Biochemist: The target is a DUF3368 domain-containing protein from Gammaproteobacteria: MTDQRLIISNTGQLITLEKMTDGYGFIRKLYDLILIPPTVLEELFQGQFVSAEAYLQHYAVADLLEVVEVNQKISPELEPLDIGEQEAIQLALQRGLPLLIEEEAGRTVARQLGVSISGIAGQVLKAFQENLLTAEEALNKLHELFTSRRINTRIYQGLVKTVRQKG

The starting minibinder is: DEDLDALYDLGAVDGAQVFANIYGGNLSERQIRVVTRLAAGARTDEDIDRLAEILRKYLEPEVAEAILRKARAAR

Modelled complex:
Amino acid sequence: MTDQRLIISNTGQLITLEKMTDGYGFIRKLYDLILIPPTVLEELFQGQFVSAEAYLQHYAVADLLEVVEVNQKISPELEPLDIGEQEAIQLALQRGLPLLIEEEAGRTVARQLGVSISGIAGQVLKAFQENLLTAEEALNKLHELFTSRRINTRIYQGLVKTVRQKG
Amino acid sequence: DEDLDALYDLGAVDGAQVFANIYGGNLSERQIRVVTRLAAGARTDEDIDRLAEILRKYLEPEVAEAILRKARAAR
């Protein structure tokens, strides 16, 4: 038996992967499964595809995305957030797993509840440090995140310097 | 602060390294508080050792050791 590499994500971070060059291909290098609540899957396909199956087929992620029910009551602190964020954070609490989340309000509440959080930029650096990406691949992905305004100039430049020191 | 959130997402070691690459060793009191909070996120002895290497390179010894003492205590 090998340990599966698991993480939880909200909708916004998966949309970031959709918009990156080979975003889902990149994240597969880090994780065997991305666990999502049912509401997140609905948000991903709605308005783009006729069904969840069409979404999963289009991105070839049926073996990567796993829908998991949220079995516990939603914590009161989560009530101001969108339902997808509420469920994603609650699932992370339920499973004791890290959470990919970008939106500031959700990140603040998740952190207050003790959830380990990260974003796609941190995942790019992690993949580079684990030798799953070359320095060039990591720098290109960081540049995509910067031009799409997912990270600011200061953080982008710091990340670039960090990659170059090791590459 | 917004920079703390972005750095915190990277984890203690990577966040501290990126922080050091942004600011170097000429830190304000606020920036020392930021890196102290980053370092407090360390979970393992290996992380503490890696933080020590980073912090001692960029900060005055007294400041680096104070931060490391807090990180060890936070575990």
């Amino acid at each position: 038996m090998t340990d599966q590499r698991l993480i939880i994500s909200n909708t916004g971070q998966l949309i970031t992967l959709e918009k990156m060059t080979d975003g889902y291909g990149f994240i597969r290098k880090l994780y065997d499964l991305i666990l999502i609540p049912p509401t997140v899957l609905e948000e991903l396909f709605q308005g783009q595809f006729v069904s969840a199956e069409a979404y999963l087929q289009h991105y070839a992620v049926a073996d990567l995305l796993e829908v998991v029910e949220v079995n516990q009551k939603i914590s009161p602190e989560l009530e101001p957030l969108d339902i997808g964020e509420q469920e994603a954070i609650q699932l992370a609490l339920q499973r004791g797993l890290p959470l990919l989340i970008e939106e500031e309000a959700g990140r603040t509440v998740a952190r207050q509840l003790g959830v380990s959080i990260s974003g796609i930029a941190g995942q790019v650096l992690k993949a580079f440090q684990e030798n799953l990406l070359t320095a060039e691949e990591a720098l290109n992905k960081l540049h995509e995140l910067f031009t799409s305004r997912r990270i600011n100039t200061r953080i982008y430049q710091g990340l670039v310097k960090t990659v170059r020191q090791k590459g | 602060d917004e920079d703390l959130d972005a750095l915190y997402d990277l984890g203690a070691v990577d966040g501290a390294q990126v922080f050091a690459n942004i600011y170097g060793g000429n830190l304000s009191e606020r920036q020392i508080r930021v890196v102290t909070r980053l370092a407090a996120g360390a979970r393992t002895d290996e992380d503490i050792d890696r933080l020590a290497e980073i912090l001692r390179k960029y900060l005055e010894p007294e400041v680096a050791e104070a931060i490391l003492r807090k990180a060890r205590a936070a575990r």

Structural biologist: All structures and outcomes here are computed predictions, not measurements of binding.

Biochemist: What happens with binder substitutions D14→L and N21→T?

Structural biologist: D14 hydrogen-bonds to target Q129, and N21 to target K161, T162 and Q165. The pair is expected to hurt. No reliable binding pose emerges, perhaps because those polar contacts position the binder's second helix.

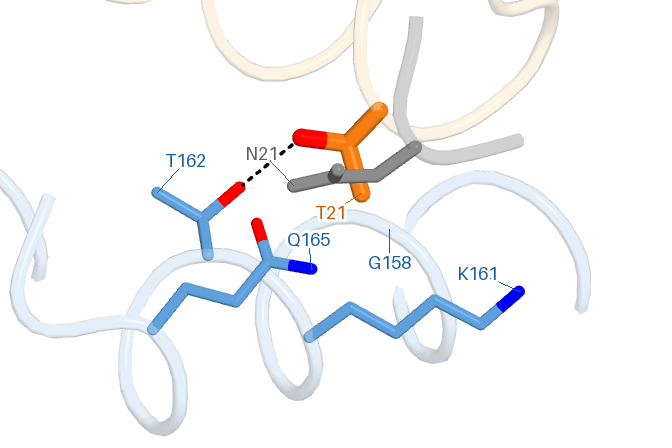
N21→T is shown near target K161, T162 and Q165, with the old side chain gray, the new one orange and target residues blue. The close-ups each come from a single predicted structure, whose polar contacts are dashed; the text counts only contacts that most of the models share.

Biochemist: What about Y8→L with I22→M?

Structural biologist: Y8, in the first helix, rests against target R111, while I22 meets target R154, I155 and G158. This candidate is expected to help and becomes the parent sequence. L8 and M22 keep those contacts except G158, and target R111 gains a backbone hydrogen bond with binder D5 and a salt bridge with binder D9. A like-charge encounter between binder R50 and target K166 also disappears. Leucine may let the helix settle closer, but neither substitution can take sole credit.

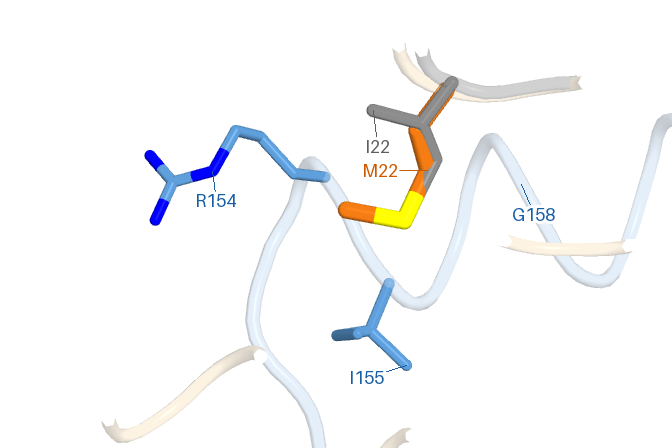
I22→M is shown beside target R154, I155 and G158.

Biochemist: And Y23→L on that parent sequence?

Structural biologist: Y23, in the second helix, lies against target R154. Leucine is expected to hurt badly. The binder's placement becomes uncertain, suggesting that the aromatic ring supports either that arginine contact or the binder's own fold.

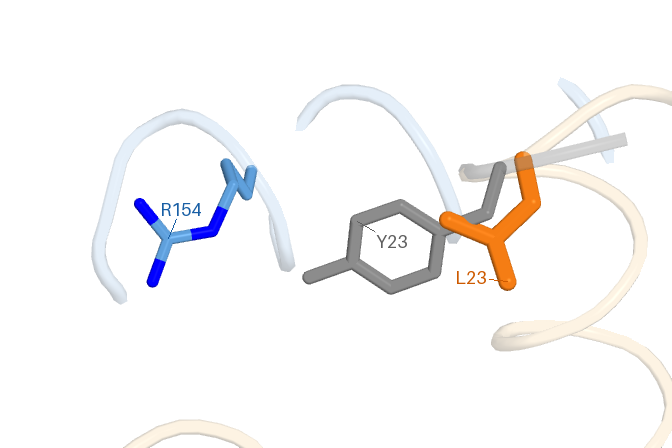
Y23→L is shown with target R154.

Biochemist: How does L8→E with Q17→L fare?

Structural biologist: L8 contacts target R111, and Q17, in the second helix, grazes target T162 and Q165. Together the substitutions are expected to hurt. E8 adds a salt bridge to R111 and L17 settles against T162, so the contacts alone don't explain the setback.

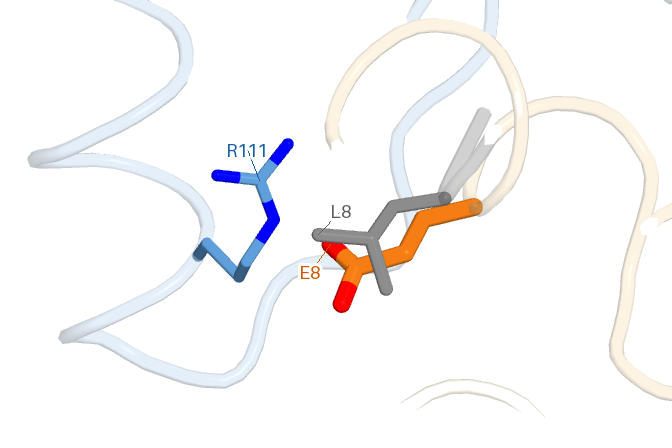
L8→E is shown with target R111.

Biochemist: What about E2→I plus D9→N?

Structural biologist: Loop residue E2 brushes target N152. D9 forms salt bridges with target R107 and R111 and a backbone hydrogen bond with target S118. The combination is expected to hurt greatly, and it yields no dependable pose. Removing two acids facing an arginine-rich surface could matter, but their effects aren't separated.

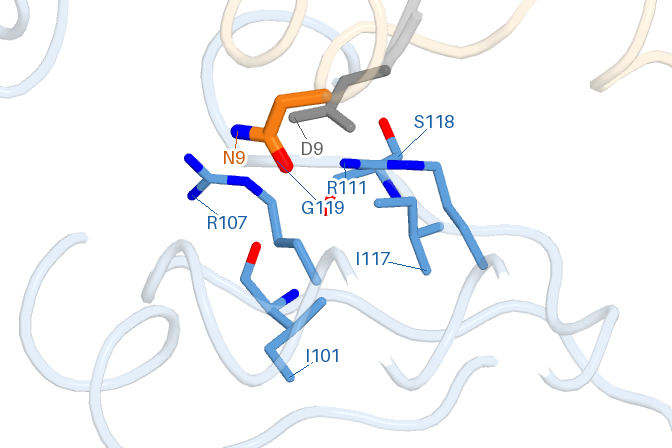
D9→N is shown near target R107, R111 and S118.

Biochemist: And L8→Y with R43→D?

Structural biologist: L8 leans on target R111, while loop residue R43 only skims target S116. This is expected to hurt severely, leaving the complex poorly defined. The starting binder docks with tyrosine at position 8, so the charge reversal may contribute.

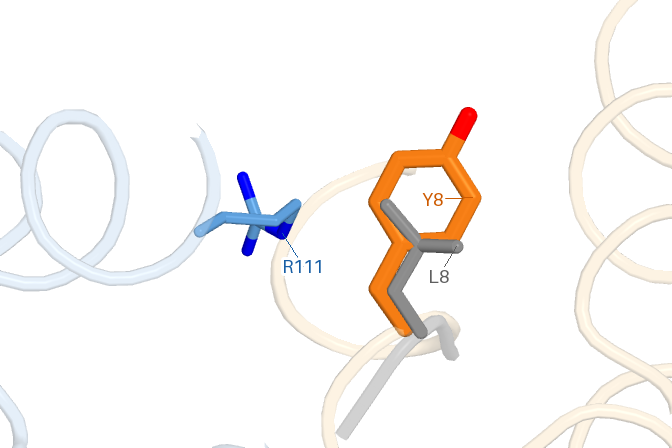
L8→Y is shown beside target R111.

Biochemist: What does T36→V do?

Structural biologist: T36, in the third helix, has no persistent contact with the target. The substitution is expected to make little difference and isn't kept. Valine makes no lasting contact either, which probably explains why.

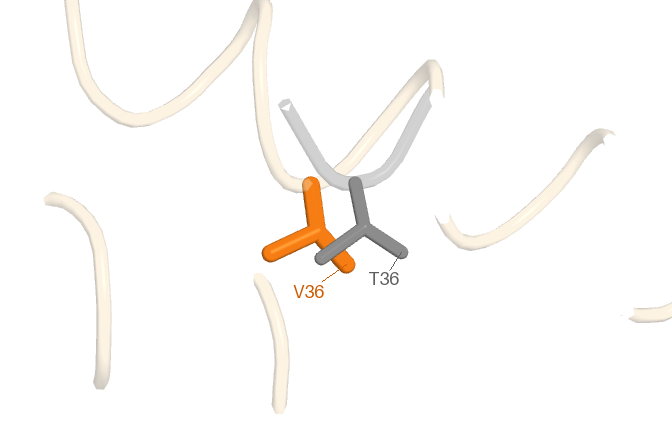
T36→V is shown with no target residue close enough to draw.

Biochemist: How about A6→G and Q17→W?

Structural biologist: A6 nestles against target I155, and Q17 lightly meets target T162 and Q165. The pair is expected to hurt a great deal. No convincing pose remains. Glycine may loosen the first helix, or tryptophan may crowd the interface edge.

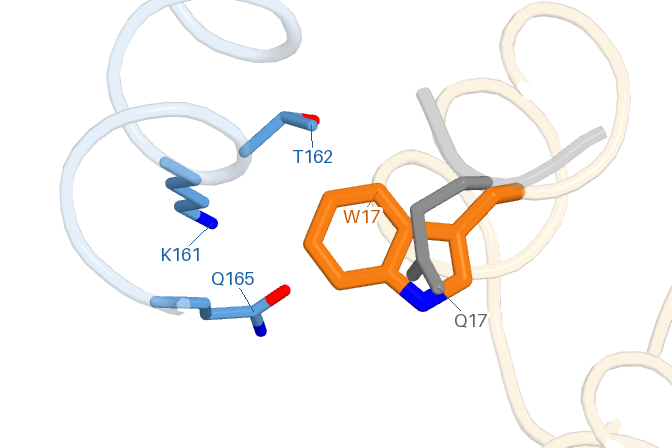
Q17→W is overlaid on the parent sequence's pose near target K161, T162 and Q165.

Biochemist: And L8→F alone?

Structural biologist: L8 sits against target R111, and phenylalanine is expected to hurt. F8 has no stable target contact. Binder D5 loses its backbone hydrogen bond to R111, D9 its salt bridge there, and L7 its packing against target I155, although Q17 and N21 gain contacts with target Q165 and G158, respectively. The ring probably seats the first helix less well.

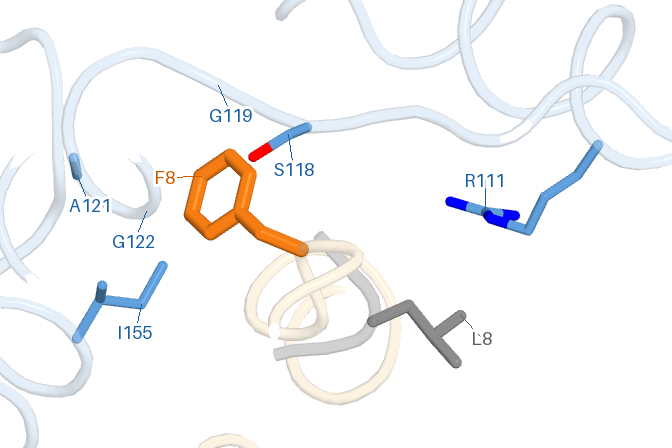
L8→F is shown with target residues including R111, S118 and I155.

Biochemist: What about L7→I with M22→N?

Structural biologist: Both original residues touch target I155, and M22 also reaches target R154. This candidate is expected to hurt considerably and cannot be placed reliably. Altered branching at position 7 or a short polar group at 22 could disrupt the hydrophobic packing around I155.

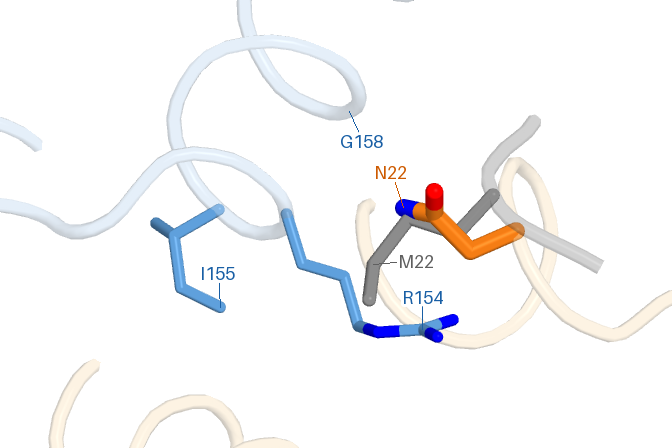
M22→N is shown near target R154, I155 and G158.

Biochemist: And L8→Y with M22→P?

Structural biologist: L8 contacts target R111, and M22 covers target R154 and I155. These substitutions are expected to hurt badly, with no clear docking arrangement. Proline lacks the backbone hydrogen that a helix uses and may distort the second helix, though tyrosine could share the blame.

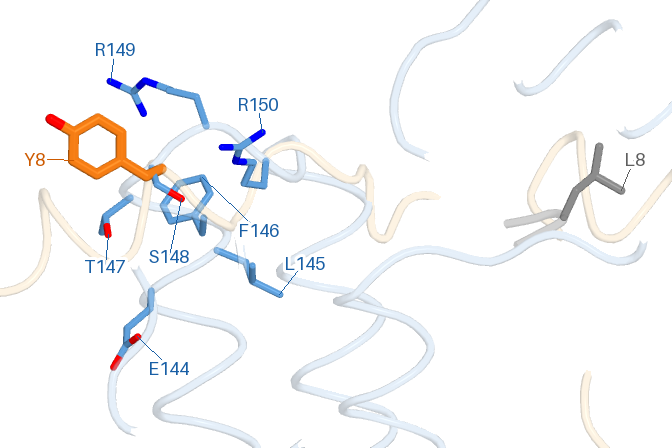
L8→Y is overlaid on the parent sequence's pose, with target E144 through R150 drawn.

Biochemist: What happens with D3→M?

Structural biologist: D3, in the first helix, hydrogen-bonds to target N152 and pairs with the charge of target R154. Methionine is expected to hurt greatly. The pose becomes unreliable, plausibly because a nonpolar side chain replaces neither interaction.

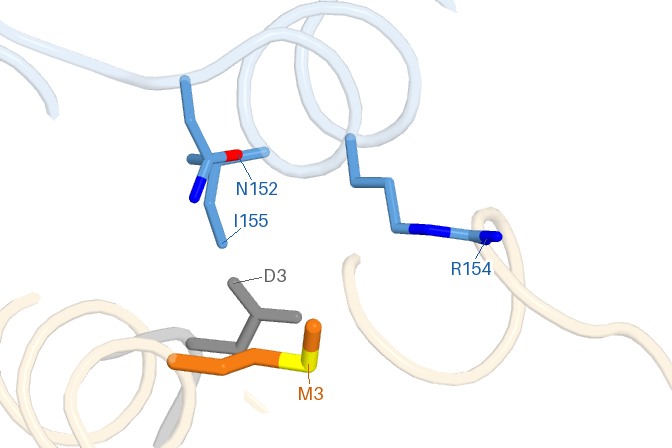
D3→M is shown beside target N152, R154 and I155.

Biochemist: How about D9→L with Q17→N?

Structural biologist: D9 engages target R107, R111 and S118, while Q17 grazes target T162 and Q165. The pair is expected to hurt substantially. L9 lies against target R107, I117 and S118, keeping the backbone hydrogen bond but no salt bridges, and N17 just reaches T162. The binder shifts, and its D5 loses the backbone hydrogen bond to R111. Leucine may be too bulky, but N17 could also be responsible.

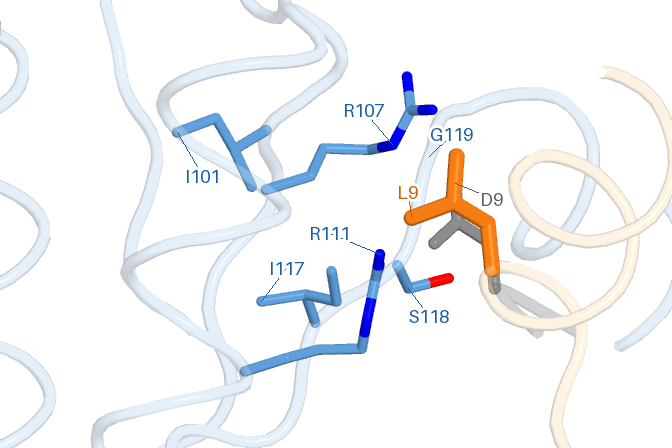
D9→L is shown near target R107, R111, I117 and S118.

Biochemist: And D9→H with N21→S?

Structural biologist: D9 bridges target R107 and R111, and N21 hydrogen-bonds to target T162 and Q165. This is expected to hurt severely. No trustworthy pose results. Histidine may fit poorly, and serine may be too short for asparagine's bonds.

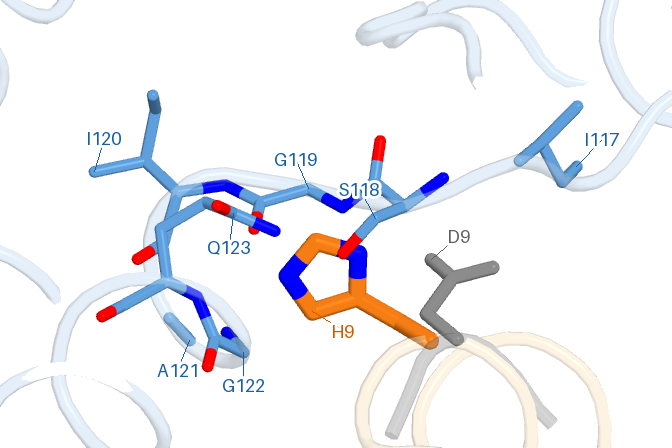
D9→H is overlaid on the parent sequence's pose beside target I117 through Q123.

Biochemist: What does Q17→M do alone?

Structural biologist: Q17 makes only glancing contact with target T162 and Q165. Methionine is expected to hurt a great deal, leaving the binder without a well-defined position. Such faint contacts don't explain so large an effect.

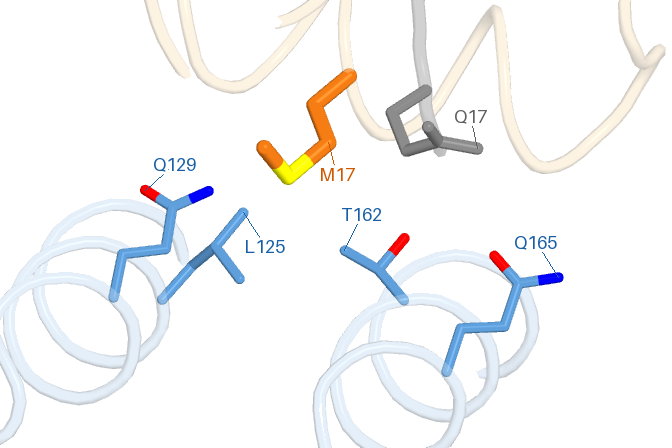
Q17→M is shown with target L125, Q129, T162 and Q165.

Biochemist: And D9→T?

Structural biologist: D9 makes salt bridges to target R107 and R111 and a backbone hydrogen bond to target S118. Threonine is expected to help greatly, and this candidate becomes the parent sequence. T9 gives up the salt bridges but fits against R107 and S118 and retains the backbone bond. Binder D3 gains packing against target I155, and D5 against target E104. Compact, branched shape seems to matter more here than charge.

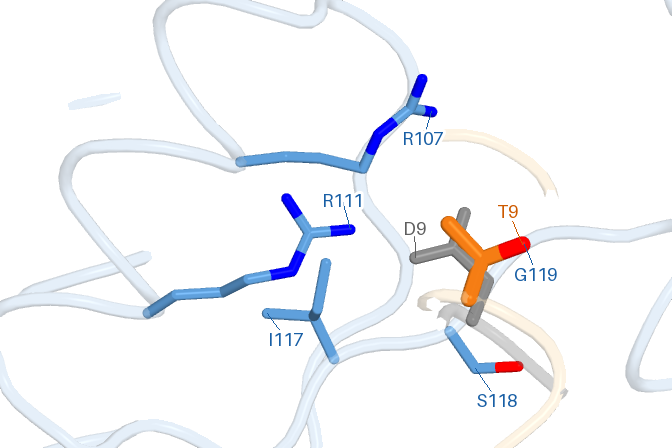
D9→T is shown near target R107, R111 and S118.

Biochemist: What about N21→D with Y23→L?

Structural biologist: N21 touches target K161 and hydrogen-bonds to target T162 and Q165, while Y23 now only brushes target R154. The combination is expected to hurt badly and gives no credible pose. Aspartate loses the amide's hydrogen-bond donor, but Y23→L might suffice, given its earlier effect alone.

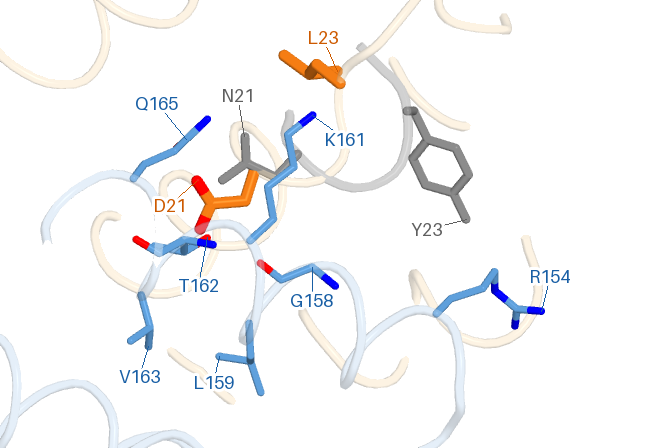
N21→D and Y23→L are overlaid on the parent sequence's pose near target R154, K161, T162 and Q165.

Biochemist: And L10→I?

Structural biologist: L10, in the first helix, rests on target L159. Isoleucine is expected to hurt. It keeps that contact, but binder D3 and D5 lose their packing against target I155 and E104. Branching nearer the backbone may nudge the helix.

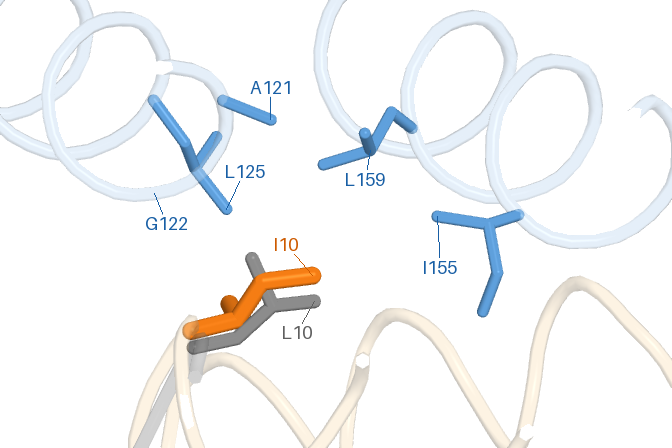
L10→I is shown near target L125, I155 and L159.

Biochemist: Which design comes out best?

Structural biologist: The one carrying Y8→L, D9→T and I22→M, which together are expected to help greatly over the start and give a confidently predicted interface: DEDLDALLTLGAVDGAQVFANMYGGNLSERQIRVVTRLAAGARTDEDIDRLAEILRKYLEPEVAEAILRKARAAR

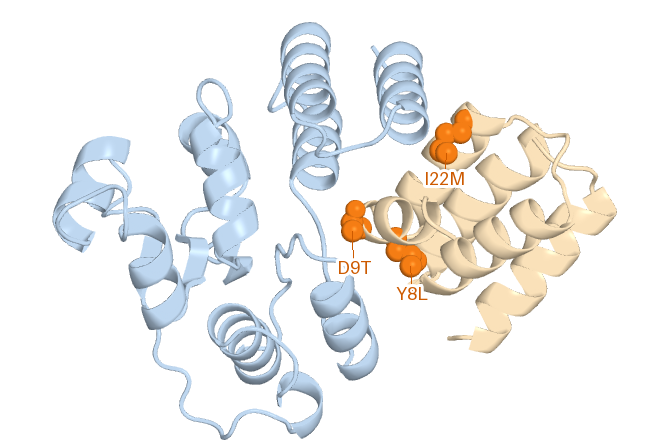
The final complex shows the target in pale blue and the binder in pale orange, with side chains changed from the start as orange spheres.

Biochemist: So what does this target want from a binder?

Structural biologist: The predictions favor two helices presenting a hydrophobic center with polar edges. Binder A6, L7, L10, V18 and M22 cover target I155 and L159. Leucine at position 8 suits target R111, threonine at 9 fits beside target R107 and S118, and aspartate at 3 pairs with target N152 and R154. Binder D14 and N21 supply hydrogen bonds to target Q129, T162 and Q165, although neither is changed in isolation.

They also favor keeping binder Q17 and Y23 despite their light contacts, and avoiding aromatics at 8, isoleucine at 10 and a nonpolar residue at 3. Less certainly, because the evidence comes from paired substitutions, they argue against bulky residues at 9, a short polar residue at 22, and glycine or proline substitutions in the contacting helices.